The target is a nucleotide-binding domain-containing protein from Bacillales.

Target sequence: MIEKSALFGRNVRQTEEFIEHKFDVDIRYHLKIDCIVKQDGFRNKFLRNILRDKLPLKANKSLEFFITENEFETLSKDDEDNLYYEVYWKVLNRGEEAIRRDCIRGQIVRDKGTHKKFESTNFKGEHYVECYIVYKNVCVAKDRIKVPISTIN

Starting minibinder: MLYIKSITIEEFKKLYKLLKKAGAKLLSSGSVKGKYPIANFRFDGKVIHLLYDEEKNKVRIYVDDYKYN

Co-folded model of the target and the binder:
């Protein structure tokens, strides 16, 4: 439902940004993100394991997104102090609840220096989190992970 | 996912060197100057996550299945 809510004749504000509108894009490196999912009273799980096992992801969980693989970084033989690149995150909420709450989001935001993104699961929908590596104003790697939130108990 | 323990930054530095000596493949690390005690390795059929916890100033250790990537 990227820009298609307006096609339904509803006045829905589109807030999603796209990396190719901000930077040149030349994907040459592998990037992989995952997420630690925490729910009170349950063991923490990796989101990719939840998705692999087709387990439901319910609302009201804490999500800690992080980078698991960063080929651009690991192929550098230079001193780590001399390697400069930027990390950006995008959280896109999708579905009727996101529209109703005016909470589609989708802005591309520079990482705060932690290489992590904390979020919570507040409402159902087929949401996404994306991460980008930008070097010298070129996006050289990206990855996306689904965050499918359901209300099924 | 298996949480192992939290370790100090000094213990992280030692573990990082030990894993590299043992032949673990570095999948990612933090490269921001002086701040990121973060590392993810593939080793012995598993992925080892070393993740900095700023609030506690410690590094959390998790282990996951090798087929994770």
């Amino acid at each position: 439902m990227i820009e298609k809510s307006a096609l339904f004749g509803r006045n829905v504000r589109q807030t999603e940004e796209f990396i190719e509108h901000k930077f040149d894009v030349d994907i040459r490196y592998h990037l992989k993100i995952d997420c630690i999912v925490k729910q009170d009273g349950f063991r923490n799980k990796f989101l990719r394991n939840i998705l692999r096992d087709k387990l439901p992801l319910k609302a009201n969980k804490s999500l800690e997104f992080f980078i698991t693989e960063n080929e651009f970084e690991t192929l550098s033989k230079d001193d780590e102090d001399n390697l400069y690149y930027e990390v950006y995150w995008k959280v896109l909420n999708r579905g009727e609840e996101a529209i109703r709450r005016d909470c589609i989001r989708g802005q591309i935001v520079r990482d705060k220096g932690t290489h992590k993104k904390f979020e919570s699961t507040n409402f159902k929908g087929e949401h996404y989190v994306e991460c980008y590596i930008v070097y010298k104003n070129v996006c050289v790697a990206k990855d996306r992970i689904k965050v499918p939130i359901s209300t099924i108990n | 996912m298996l949480y192992i323990k939290s370790i100090t930054i000094e213990e992280f530095k030692k573990l990082y060197k030990l894993l590299k000596k043992a032949g673990a493949k570095l999948l990612s690390s933090g490269s921001v100057k002086g701040k990121y005690p973060i590392a993810n390795f593939r080793f012995d059929g598993k992925v080892i996550h070393l993740l900095y916890d700023e609030e506690k100033n410690k590094v959390r250790i998790y282990v996951d299945d090798y087929k994770y990537n």

All structures and binding effects here are computed, and none has been measured.

The first step combines M1A and N40T, which on this prediction would make binding weaker. In the starting design, the binder's M1 rests against the target's N44, K45 and F46, while N40, on strand 3, hydrogen-bonds to the backbone of target I67. The variant has no reliable pose. Shortening either side chain could cost these contacts, so the starting design remains the reference.

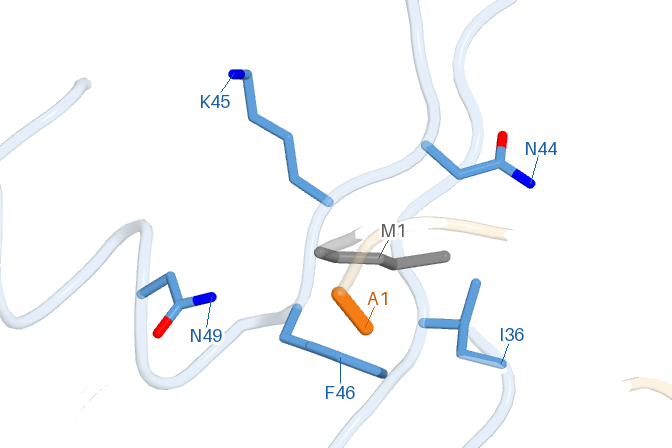
M1A near target N44, K45 and F46, with the old side chain in gray, the new one in orange and target residues in blue. The close-ups each come from a single predicted structure, whose polar contacts are dashed; only those that persist from model to model count as bonds in the text.

S29L, on binder strand 2, draws a predicted call of worse. The serine hydrogen-bonds to target E73 through both its side chain and its backbone, whereas the leucine variant cannot be placed with confidence. A likely reason is that leucine has no hydroxyl to offer the carboxylate.

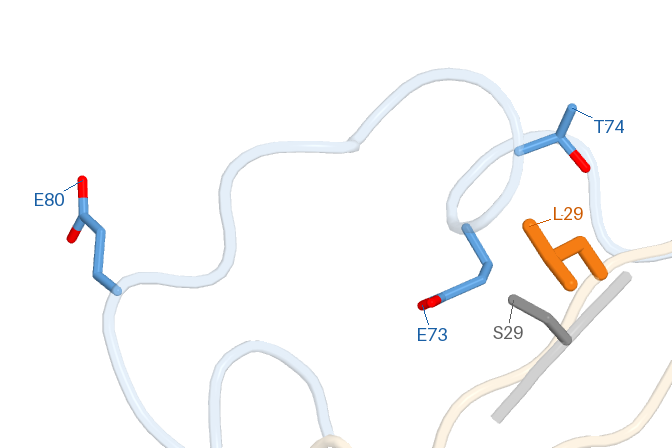
S29L beside target E73, T74 and E80.

The binder is altered by S29I and S31V, and its modelled grip is loosened. Both exchange a hydroxyl for hydrocarbon near target E73, which S29 bonds to and the loop residue S31 only brushes. Again no dependable pose emerges. The result fits a need for serine's hydroxyl at position 29, though S31V may contribute.

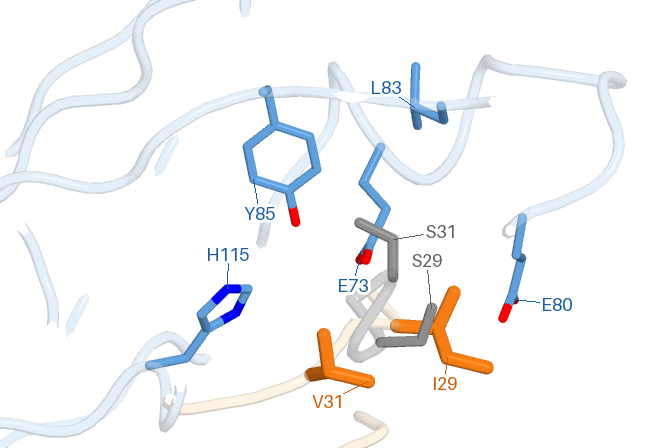
S29I and S31V near target E73, E80 and Y85.

On this prediction, V32K would make binding much stronger. The valine, in a binder loop, makes no lasting contact, while the lysine just reaches target D81. A positive charge plausibly suits this acidic part of the target, but so light a touch does not explain the size of the gain, especially as binder R42 loses its salt bridge to target E69. The variant becomes the reference.

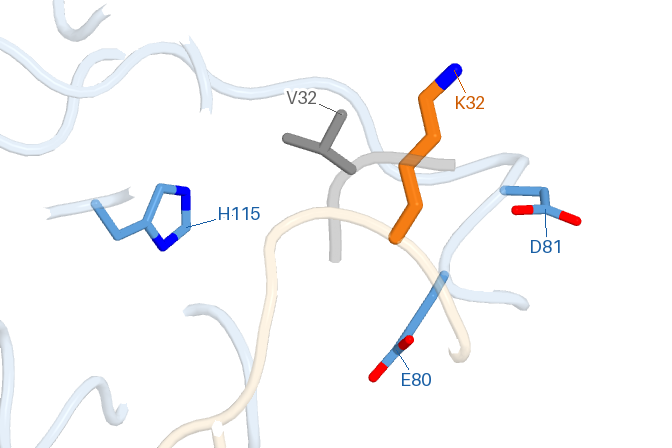
V32K near target E80, D81 and H115.

For E54R with N69Q, the computed call is far worse. In the reference, these binder loop residues lightly touch target T114 and K32, respectively. The variant docks differently, with R54 against target L75 and Q69 grazing target R94, Y128 and R144. Reversing the charge at position 54 may disfavor the original pose, since the glutamate pairs with target K116 in the starting design. Neither substitution is kept.

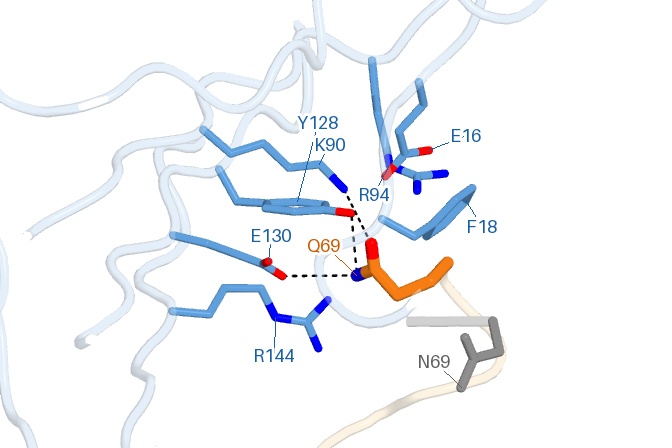
N69Q in an overlay of the two designs, with target R94, Y128 and R144.

Changing the binder by H49R and K67W greatly loosens its predicted grip. H49, on strand 4, lies against target F46, F66 and T68, and the loop residue K67 hydrogen-bonds to target N49, close to the like charge of target R52. The variant yields no trustworthy pose. Arginine may suit the aromatic patch poorly, or the lysine's bond may be missed.

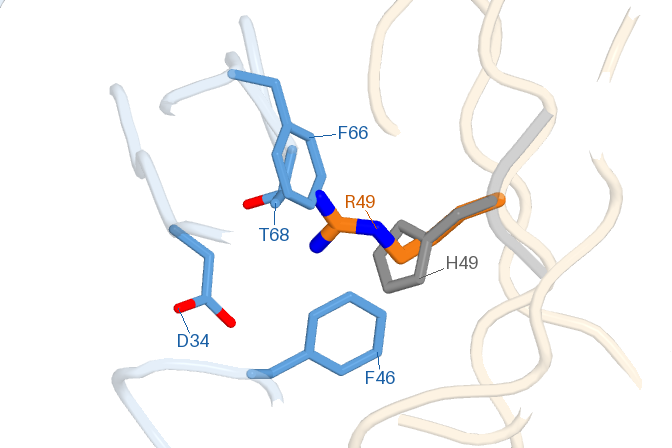
H49R beside target D34, F46, F66 and T68.

Together, G30I and H49F would make binding stronger on this prediction. The loop glycine hardly meets the target, but isoleucine packs against target T114 and H115. F49 keeps the histidine's partners, target F46, F66 and T68, and its nonpolar ring probably suits the two phenylalanines. Binder K32 and N40 gain hydrogen bonds to the target backbone at S76 and T68, respectively, while binder S28 loses its bond to T68. The credit cannot be divided, and both substitutions enter the reference.

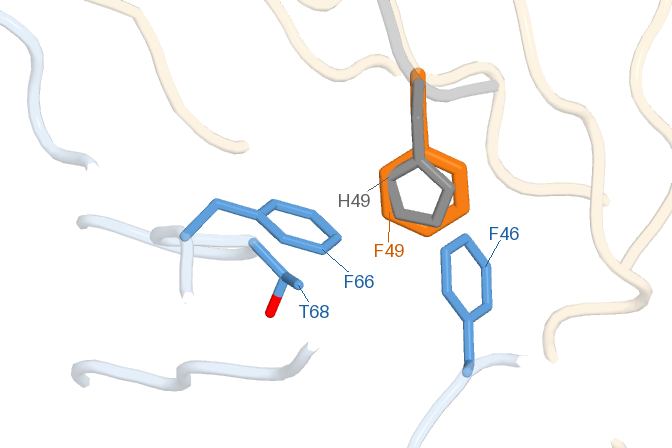
H49F against target F46, F66 and T68.

The predicted call on S31I is far worse. The serine sits lightly against target E73, E80 and D81, while isoleucine makes no stable contact. Next door, binder K32 loses its packing on target E73 and its bond to the backbone of target S76. A branched, nonpolar side chain among these acids seems to unsettle the loop, so the serine stays.

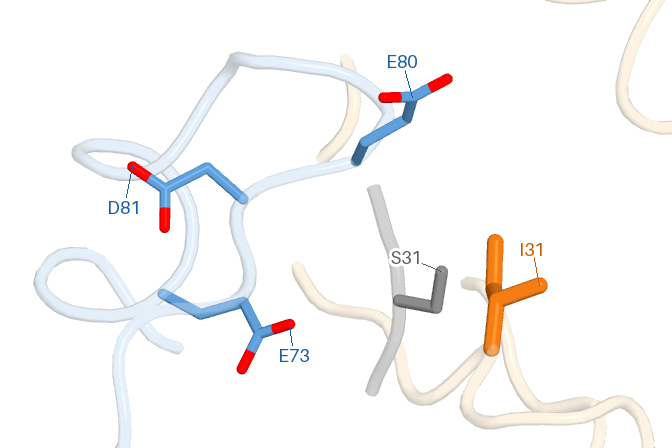
S31I near target E73, E80 and D81.

The binder is altered by I38N and Y68W, both in loops, and its computed grip is tightened. Position 38 stays marginal, trading a faint contact with target T114 for one with target K116. The ring at position 68 moves from target R52 to target K32, and binder Y66 now hydrogen-bonds to target D34 and packs on it and on target F46. The gain may come from this reseating of the binder's tail, though neither substitution is tested alone. Both are carried forward.

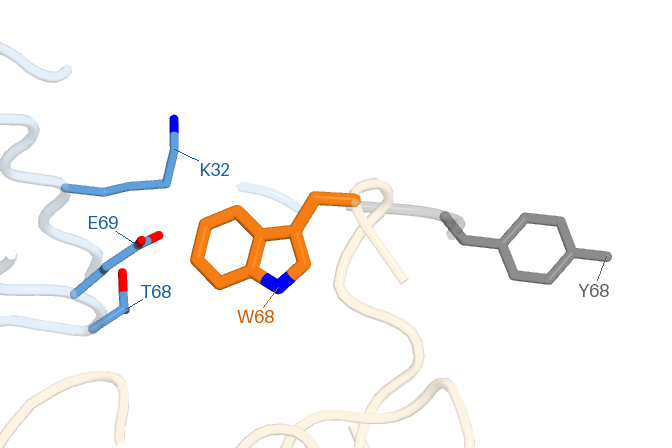
Y68W in an overlay of the two designs, with target K32, T68 and E69.

On this prediction, L27I would leave binding about the same. Both residues, on binder strand 2, pack against target E69 and make a backbone-to-backbone hydrogen bond with target N70. That bond needs no particular side chain, and the similar size of the two probably preserves the fit. The reference keeps leucine.

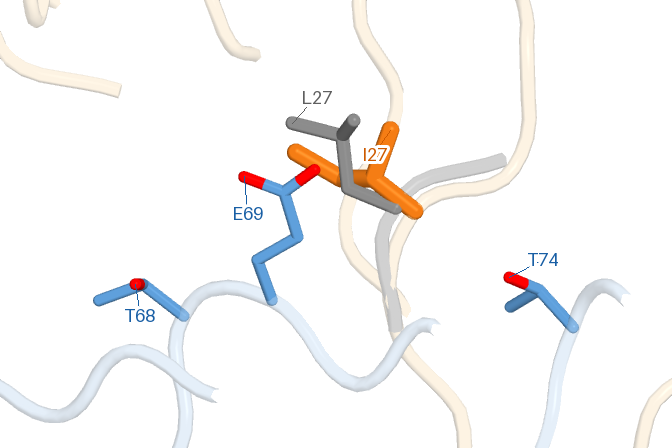
L27I beside target T68, E69 and T74.

K35M with N38T earns a predicted call of no real difference. The binder's loop residue K35 forms a salt bridge with target D81, and N38 skims target K116. Neither replacement holds a contact, which suggests that these interactions add little here. The reference is unchanged.

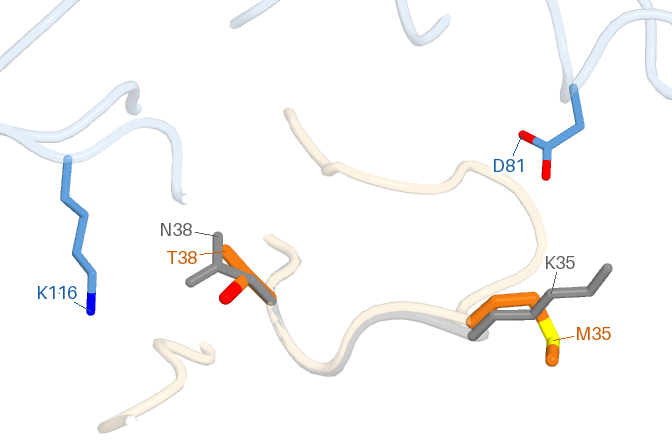
K35M and N38T near target D81 and K116.

With S31G and L51A, the binder's modelled grip is loosened a great deal. In the current reference, S31 hydrogen-bonds to target D81, and L51, on strand 4, packs against target F66. The smaller replacements lose both contacts. Binder K32 also gives up its bond to target S76, and binder Y62 leaves target I36. Binder R42 regains its salt bridge to target E69, evidently without compensating. Either truncation could be responsible, and both are dropped.

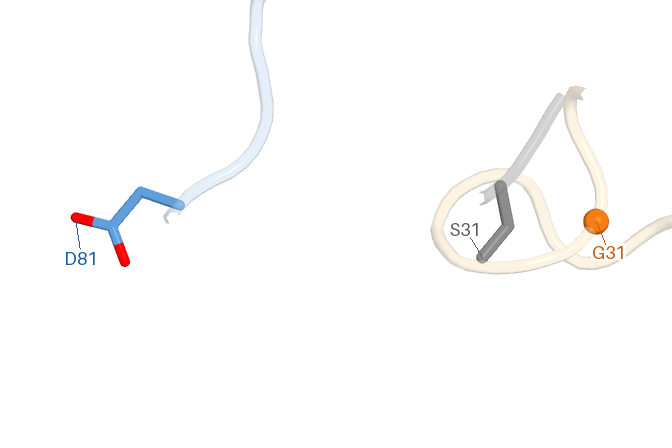
S31G beside target D81.

L27Y would make binding much weaker on this prediction. Leucine packs on target E69 and pairs its backbone with target N70, but with tyrosine no convincing pose is found. Since isoleucine is tolerated, the ring is probably too bulky for the close approach that the backbone bond requires. Leucine stays.

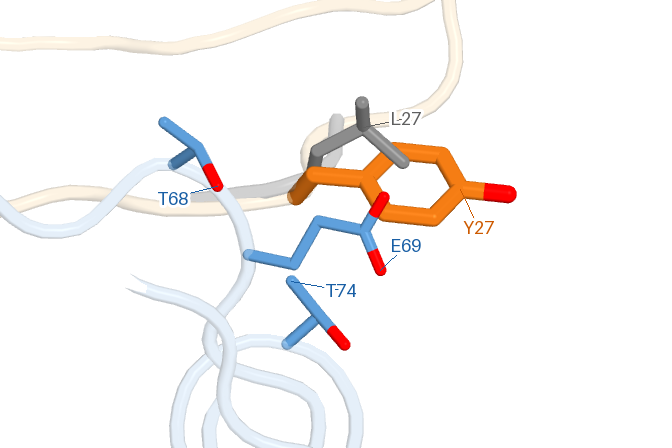
L27Y beside target T68, E69 and T74.

For L26Y, also on strand 2, the computed call is far worse. Tyrosine keeps leucine's packing on target T74 and adds a hydrogen bond to target E73, but binder S31 loses its bond to target D81 and binder K35 no longer packs there. The larger ring may shift the binder enough to disturb that loop, and it is not adopted.

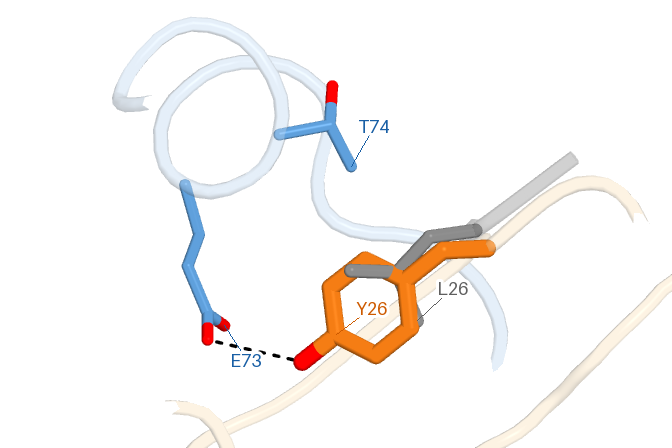
L26Y beside target E73 and T74.

The binder is altered by I30R and N38F, and its predicted grip is sharply loosened. Where I30 packs on target T114 and H115, arginine hydrogen-bonds to H115 and the backbone of target G113. F38 also presses on H115, replacing a slight contact with target K116. Meanwhile binder S29, S31 and K32 lose their bonds to target E73, D81 and S76, respectively. The added bulk may push the loop out of place, and the reference stands.

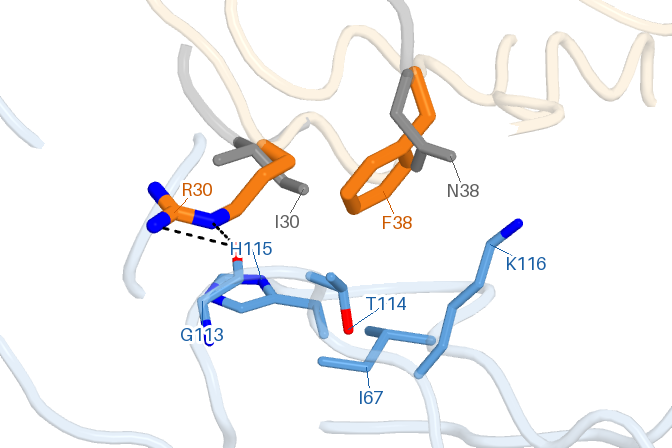
I30R and N38F near target G113, T114, H115 and K116.

On this prediction, S31N with Y52M would make binding much weaker. M52, on strand 4, keeps the tyrosine's backbone bond to target K116. N31 loses the serine's bond to target D81 and only grazes target H115, while binder I30 leaves target T114 and H115 and binder K32 loses target S76. This resembles the disturbance seen with other replacements of S31, although Y52M may share the blame. Neither is retained.

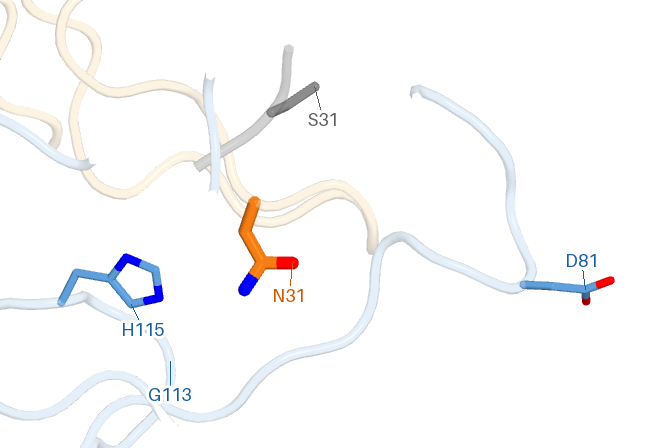
S31N near target D81, G113 and H115.

The best design overall carries G30I, V32K, I38N, H49F and Y68W. It is predicted to bind far better than the starting design, with a confidently modelled interface.

Final design: MLYIKSITIEEFKKLYKLLKKAGAKLLSSISKKGKYPNANFRFDGKVIFLLYDEEKNKVRIYVDDYKWN

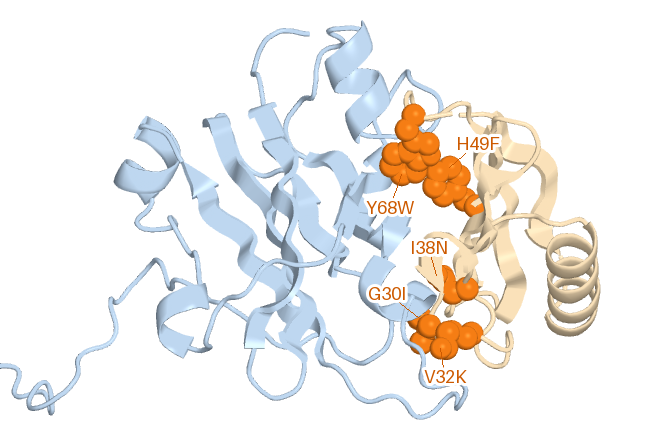
The final complex, with the target in pale blue, the binder in pale orange and the side chains that differ from the start as orange spheres.

Against this target, the predictions favor a closely fitted strand 2: leucine at binder position 26, leucine or isoleucine at 27 with its backbone bonded to target N70, and serine at 29 for target E73. In the following loop they favor isoleucine at 30 against target T114 and H115, a small serine at 31 for target D81, and lysine at 32 reaching the backbone of target S76 and D78. That lysine gives the only gain traced to a single substitution.

The target's F46 and F66 patch appears to prefer nonpolar and aromatic cover, supplied by binder M1, F49, L51 and Y66, with W68 nearby on target K32. Binder N40 bonds to the target backbone at I67 and T68, and binder E54 pairs with target K116. The evidence for these positions comes from paired substitutions or from contacts alone, so it is less certain.

The predictions disfavor tyrosine at binder positions 26 and 27, nonpolar residues at 29, and every tested replacement of S31. Arginine at 30, 49 or 54 also fares poorly, though always alongside another change. The salt bridges from binder K35 and R42 look dispensable, and extra hydrogen bonds are not expected to help when they come at the cost of the contacts made by binder residues 29 to 32.